Scientist: The target is an LXG domain-containing protein from Clostridium, and its site is a mostly helical surface facing helices 2 and 3 of an 80-residue minibinder.

The target sequence is MLPMMSTMISGQLEEDKDQYKNLLKAQSKSYVLNDEIVEGVIKVFSKQLDSICLYENQISKWHDEETLSTTLETNLSKSQVQLQELSKVITNILDLFDKLKNGTIEKVMGKSDLELGMEFFKK

The starting binder is MTRNERIVETLNKEVDRLRAEYEAAETIQAFQDVFASLVKIILSVPADGSPGSTGLAKRVNTLFAATNVKQRKAMERLVN

Predicted structure:
């Protein structure tokens, strides 16, 4: 059971690292991405971050139960490190798409002068 | 039937439903919903070493990997 959880975590980390690289390449085409696509990507990775919290909470609970073997403790610590790396990758993707959200053709062409000014002060 | 066997039976039915959802899904959001549900299931599998629990965990892993492949393809189509 724990090896299968560890496989899911490491697989998702590898996948999201590759996705970040691909999404960085898509950045040069950001002016053609519409709001729906950008919001959809933000929603997907925000939901992944929620799943990271579920993993972290459960691993914390297992650490607090003081009957861990050395092998189990090592595997859980490895998973915790991978979850920290995964959270960082997801946050980088979300930061990228937050910036793209303000630069989409729909946002740039549709904003009023007042709206652009208000957004500037909020940043 | 033990409590753990009842849990495994219920979770296997949930994986069956998620498999159907995965096969019908076409959007990155729908794949992410399947992914999120599989995370909750793997955390709920009994840690009892039983063949039923081990088999369930393997089913979850298989669908998880398949869902990642579909979501990657859907994401690539959206941003390319």
């Amino acid at each position: 059971m724990l090896p299968m959880m560890s496989t899911m975590i490491s697989g998702q980390l590898e996948e999201d690292k590759d996705q970040y690289k691909n999404l960085l390449k898509a950045q040069s085409k950001s002016y053609v991405l519409n709001d729906e696509i950008v919001e959809g990507v933000i929603k997907v990775f925000s939901k992944q971050l929620d799943s990271i919290c579920l993993y972290e909470n459960q691993i914390s609970k297992w650490h607090d139960e003081e009957t861990l073997s050395t092998t189990l403790e090592t595997n859980l610590s490895k998973s915790q490190v991978q979850l920290q790396e995964l959270s960082k990758v997801i946050t980088n993707i979300l930061d990228l798409f937050d910036k793209l959200k303000n630069g989409t053709i729909e946002k740039v062409m549709g904003k009023s002068d007042l709206e652009l000014g208000m957004e500037f002060f909020k940043k | 039937m033990t409590r753990n066997e009842r849990i495994v039976e219920t979770l296997n039915k949930e994986v069956d439903r998620l498999r159907a959802e995965y096969e019908a899904a076409e959007t990155i959001q729908a794949f992410q919903d399947v992914f999120a549900s599989l995370v909750k299931i793997i955390l709920s599998v009994p840690a009892d070493g039983s063949p039923g629990s081990t088999g369930l965990a393997k089913r979850v892993n298989t669908l998880f990997a398949a869902t990642n492949v579909k979501q990657r393809k859907a994401m690539e189509r959206l941003v390319n």

Colleague: The structures are computed, and every change in binding is a prediction rather than a measurement. Swaps are always in the binder, made on the best design so far.

Scientist: Binder I28 rests on target V41 and V44, D33 forms a salt bridge with K47, and loop residue V45 meets M1. What do I28T, D33I and V45N do?

Colleague: The calculation strongly disfavors them and cannot place the mutant reliably. Losing hydrophobic surface and a charge pair together may explain it.

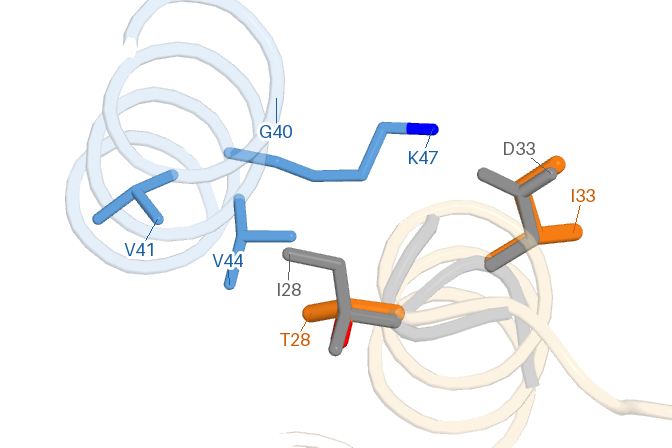
I28T and D33I overlaid on the earlier pose near target V41, V44 and K47, with old side chains gray, new ones orange and target residues blue. The close-ups each come from a single predicted structure, whose polar contacts are dashed; the text goes by what most predictions agree on, which may be fewer bonds.

Scientist: What about I28L, E76R and L78Y? On helix 3, E76 grazes target N22 and L78 lies against I37.

Colleague: That mutant is a poorer predicted binder. Y78 reaches target L33 as well as I37, and R76 skims D18 and N22. However, L28 loosens against the valines and binder R72 loses its salt bridge to D18, which may outweigh that gain.

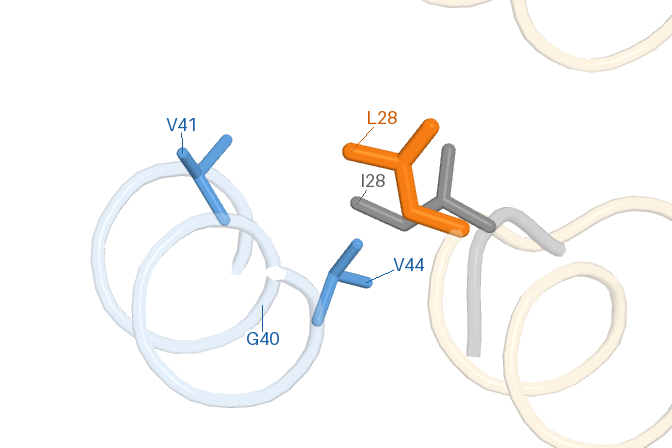
I28L beside target G40, V41 and V44.

Scientist: L38 brushes target M8, L43 sits against L54, Y55 and Q58, and N61 contacts M4 and M8, hydrogen-bonding to the M4 backbone. How do L38M, L43W and N61A fare?

Colleague: They are predicted to be very damaging, and no trustworthy complex emerges. Tryptophan may be too bulky here, though its effect isn't isolated.

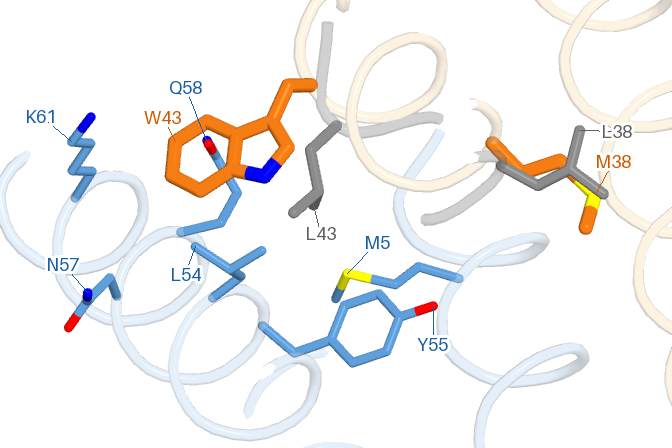
L43W and L38M near target M5, L54, Y55 and Q58.

Scientist: And V39I with M75V? V39 touches target S51 and Y55, while M75 reaches Q19 and F45.

Colleague: Expect a much weaker binder, with uncertain placement. Isoleucine may crowd one patch, or valine may fall short of the other.

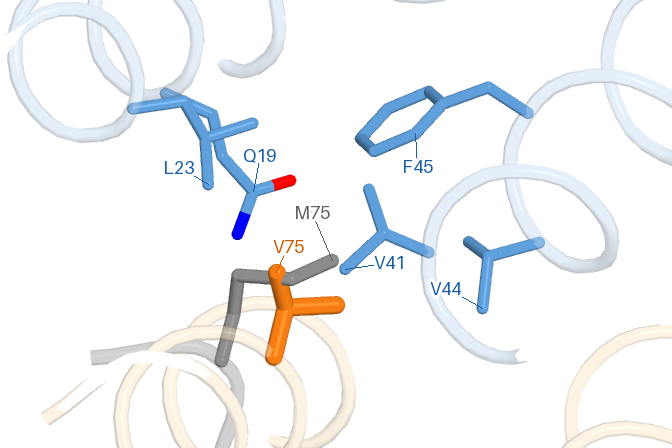
M75V near target Q19, V41 and F45.

Scientist: Suppose I28Q and L43K replace the side chains facing the target's valine pair and its L54 patch.

Colleague: The pair is predicted to be very harmful, leaving the contacts unresolved. Polar groups probably suit these largely hydrophobic surfaces badly, since burying them means shedding water.

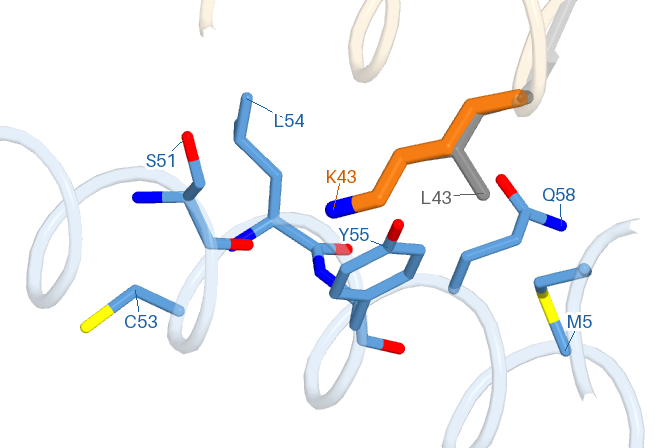
L43K overlaid on the earlier pose near target L54, Y55 and Q58.

Scientist: What happens with V45M, beside target M1, and M75L, facing Q19 and F45?

Colleague: This is a far poorer predicted binder, without a dependable arrangement. Both swaps stay hydrophobic, so shape may matter: leucine, for instance, branches where methionine is long and flexible.

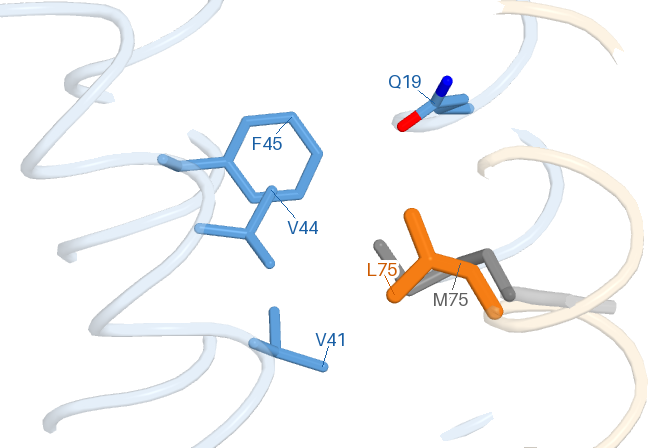
M75L near target Q19, V44 and F45.

Scientist: How about I28M and D33H, at the contacts with target V41, V44 and K47?

Colleague: They are heavily disfavored by the calculation, and the binding geometry is unclear. Histidine lacks the negative charge that pairs with lysine, and methionine may fit the valines less snugly.

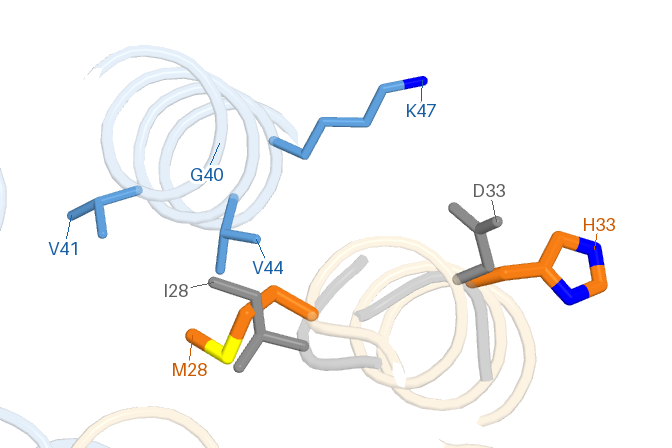
I28M and D33H near target V41, V44 and K47.

Scientist: On helix 3, A57 leans on target M4 and L78 on I37. What comes of A57G with L78M?

Colleague: The mutant is expected to be a much stronger binder and becomes the best design so far. G57 only grazes target M4, M78 keeps I37, and binder I42 gains contact with M4. Removing a methyl group may let M4 settle differently, but neither swap can take the credit alone.

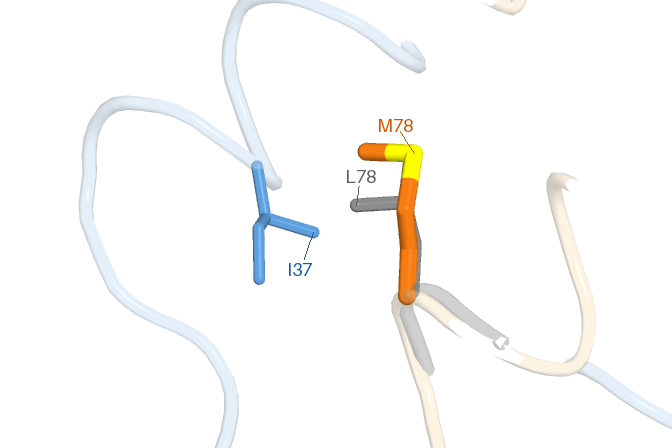
L78M beside target I37.

Scientist: With both carried forward, what about V39F and S53N? V39 faces target S51 and Y55, while S53 has no lasting partner.

Colleague: They are predicted to be highly damaging, with no clear placement. As with isoleucine, position 39 may lack room for anything larger than valine.

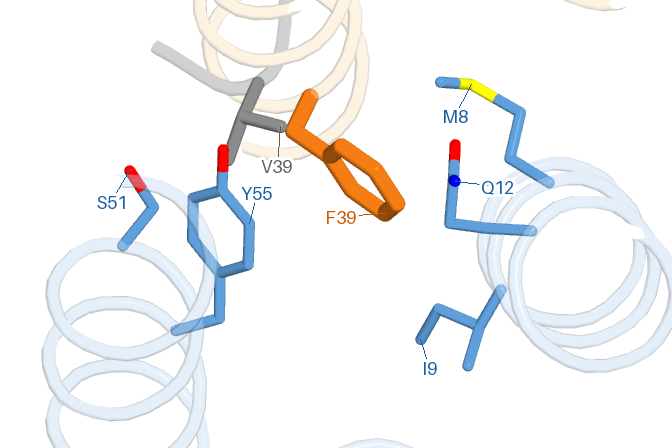
V39F near target M8, S51 and Y55.

Scientist: I42 now nestles among target M4, M5 and M8, and V45 meets M1. What do I42F and V45M give?

Colleague: A far poorer predicted binder. F42 adds target M1, but M45 hardly reaches it. Binder N61 loses its hydrogen bond and packing with M4, and R72 its packing with E15. The ring may shift helix 3, at a cost that gains such as an N68 hydrogen bond to target Q12 don't repay.

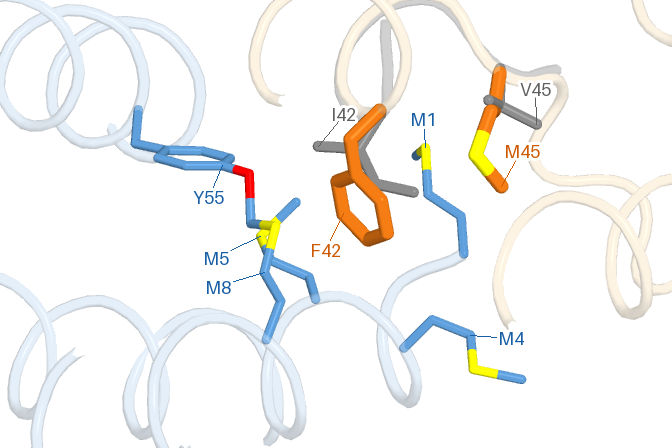
I42F and V45M among target M1, M4, M5 and M8.

Scientist: And I42T in that methionine cluster, with P46I and E76R? P46 lightly touches target M1, as E76 does N22.

Colleague: The calculation strongly disfavors them and offers no reliable structure. Threonine is plausibly too small and polar for the cluster, and losing proline may loosen the loop.

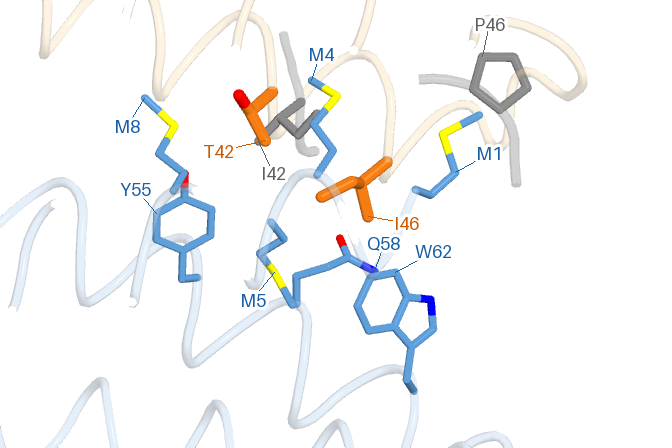
I42T and P46I near target M1, M4, M5 and M8.

Scientist: Consider L43Y and N61F. L43 contacts target L54, Y55 and Q58, while N61 now touches M4 and T7.

Colleague: That is expected to be a much weaker binder, its orientation uncertain. Either ring could crowd the interface.

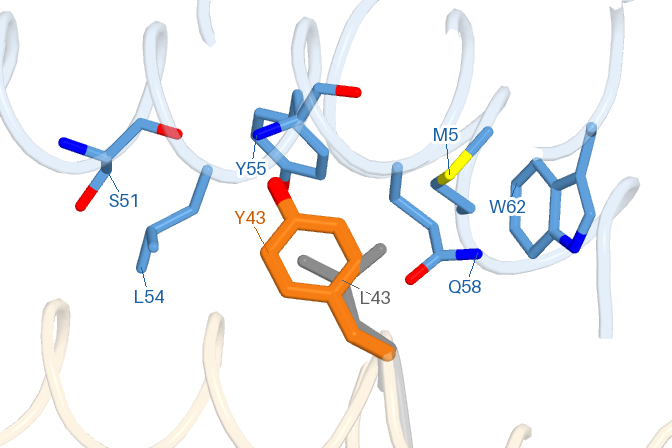
L43Y overlaid on the earlier pose near target L54, Y55 and Q58.

Scientist: What about S53I and R72S? Only R72 has a steady partner, forming a salt bridge with target E15.

Colleague: They are predicted to be very harmful. The new contacts can't be trusted, but serine has neither arginine's reach nor its charge, which is a likely reason.

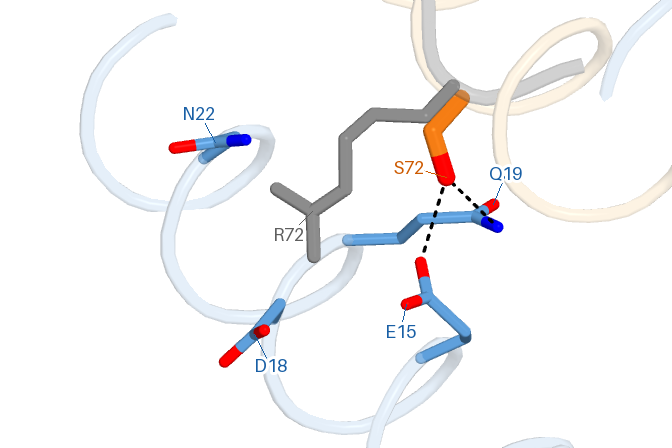
R72S near target E15, D18 and Q19.

Scientist: F35, P46 and G57 make glancing contact with target Q12, M1 and M4, respectively. How do F35R, P46V and G57L fare?

Colleague: They are sharply disfavored by the calculation, with no convincing complex. Leucine might take space that target M4 needs, though the other swaps could contribute.

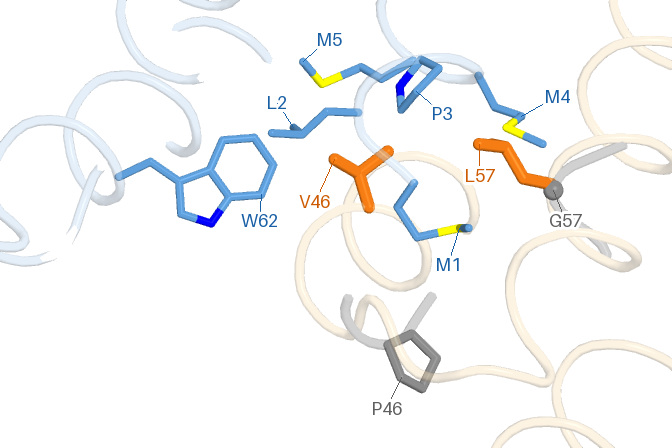
P46V and G57L overlaid on the earlier pose near target M1 and M4.

Scientist: And Q29N, D33N and L38F? Q29 skims target V44, D33 pairs with K47, and L38 brushes M8.

Colleague: The mutant is a much poorer predicted binder and cannot be positioned with confidence. Asparagine keeps aspartate's shape without its charge, so the salt bridge is again a suspect, alongside phenylalanine's bulk.

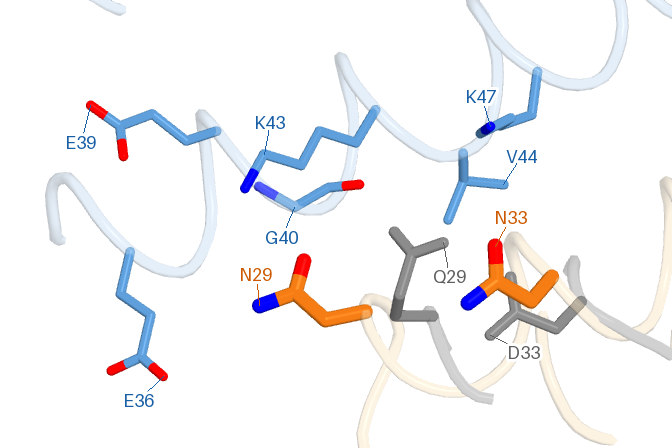
Q29N and D33N near target K43, V44 and K47.

Scientist: F35 just reaches target Q12, F64 lies on M8 and Q12, and M78 on I37. What do F35K, F64H and M78L do?

Colleague: They are predicted to be advantageous, and all three carry forward in the best design so far. K35 hydrogen-bonds to target Q12, while H64 and the restored L78 keep their predecessors' partners. Binder Q32 gains packing with Q48, and V79 loses L33. Polar neighbors may suit the amide of Q12 better than two phenyl rings, though the swaps aren't separated.

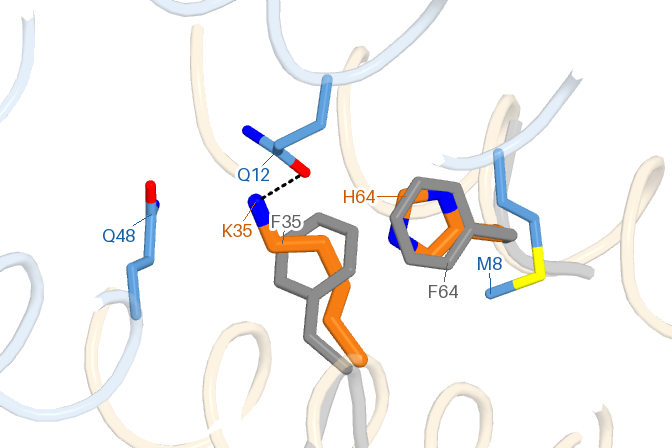
F64H and F35K near target M8, Q12 and Q48.

Scientist: From there, what about L43Y, at the target's L54 patch, with V79M? V79 touches target L23 and A26.

Colleague: Expect a much weaker binder. Yet Y43 adds target M5 and hydrogen bonds to the L54 and Y55 backbone, while M79 trades A26 for L33 and F97. These contacts don't explain the result.

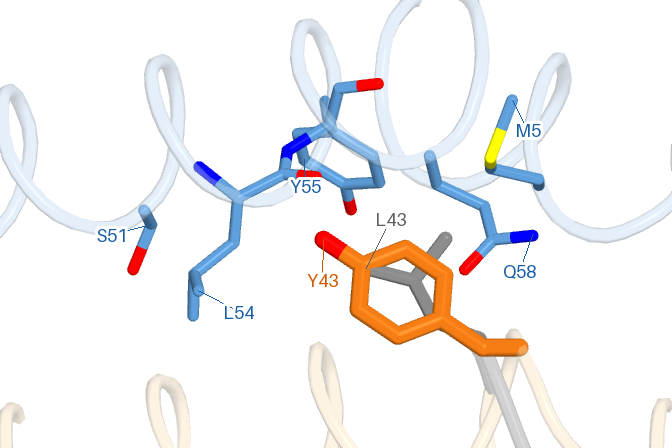
L43Y near target M5, L54, Y55 and Q58.

Scientist: Q29 now rests on target K43, and Q32 lies along V44, K47 and Q48, hydrogen-bonding to Q48. What about Q29E and Q32E?

Colleague: They are predicted to be harmless, with about the same binding, and aren't kept. E32 preserves those contacts, E29 only grazes target G40 and V44, and binder M75 loses V41. Neither glutamate forms a salt bridge with the nearby lysines, perhaps explaining the lack of gain.

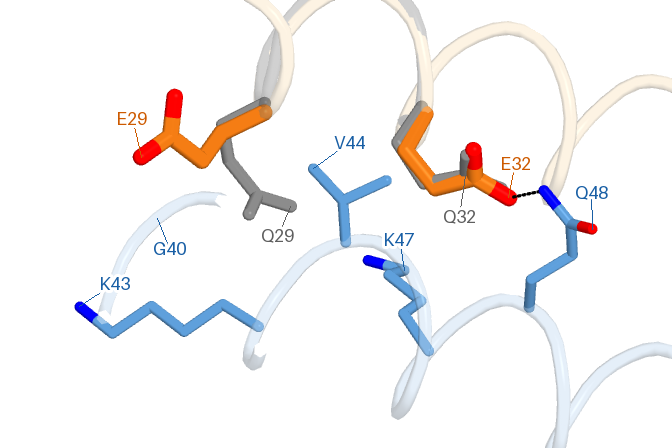
Q32E and Q29E near target K43, V44, K47 and Q48.

Scientist: And Q29M, I42L and N61A? Q29 meets target K43, I42 the methionine cluster, and N61 both M4 and T7.

Colleague: They are predicted to be tolerated, leaving binding about level, and aren't carried forward. M29 adds target V44 and K47, L42 adds M1, and A61 touches M4 and M8 without the hydrogen bond. Binder V79 regains L33, while H64 loses Q12. Extra hydrophobic contact may offset the losses.

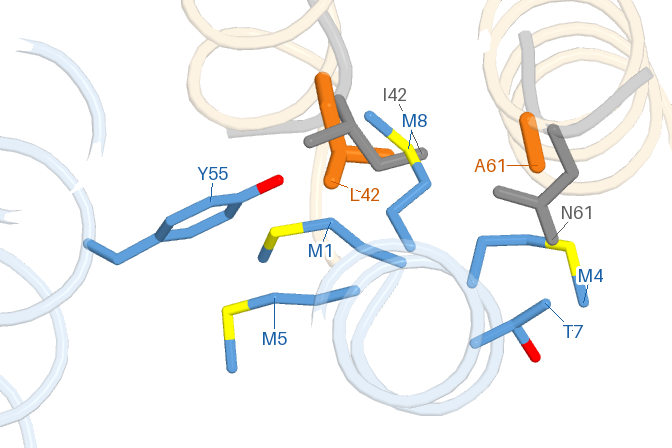
I42L and N61A near target M1, M4, T7 and M8.

Scientist: Which design comes out best overall?

Colleague: The one carrying F35K, A57G and F64H, with position 78 back to leucine. It has a confidently modelled interface and is expected to be a much stronger binder than the start.

Its sequence is MTRNERIVETLNKEVDRLRAEYEAAETIQAFQDVKASLVKIILSVPADGSPGSTGLGKRVNTLHAATNVKQRKAMERLVN

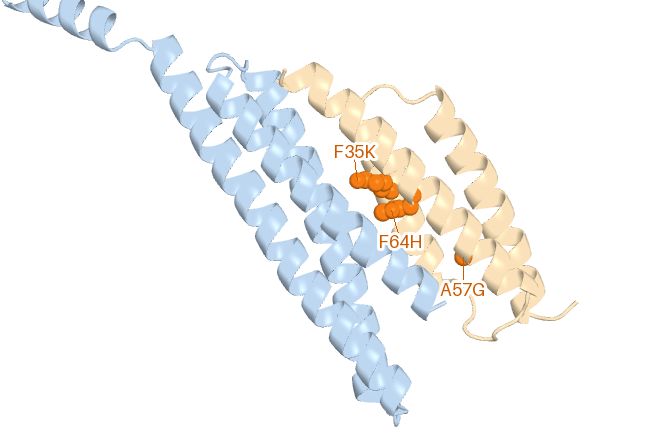
The final complex, with the target pale blue, the binder pale orange and side chains differing from the start as orange spheres.

Scientist: So what does this target want from a binder?

Colleague: The predictions favor closely fitted hydrophobic side chains: I28 on target V41 and V44, V39 and L43 around Y55, isoleucine or perhaps leucine at 42 among the methionines, and M75 against F45. Leucine or methionine at 78 covers target I37, and glycine at 57 may leave room for M4. They also favor polar partners for polar target residues: D33 for K47, R72 for E15, Q32 for Q48, and K35 and H64 around Q12.

Because the swaps come in groups, each preference is an inference. Still, the predictions argue against uncharged residues at binder positions 33 and 72, polar ones at 28, 42 and 43, aromatic rings at 39, 42 and 43, and shorter, branched replacements for M75.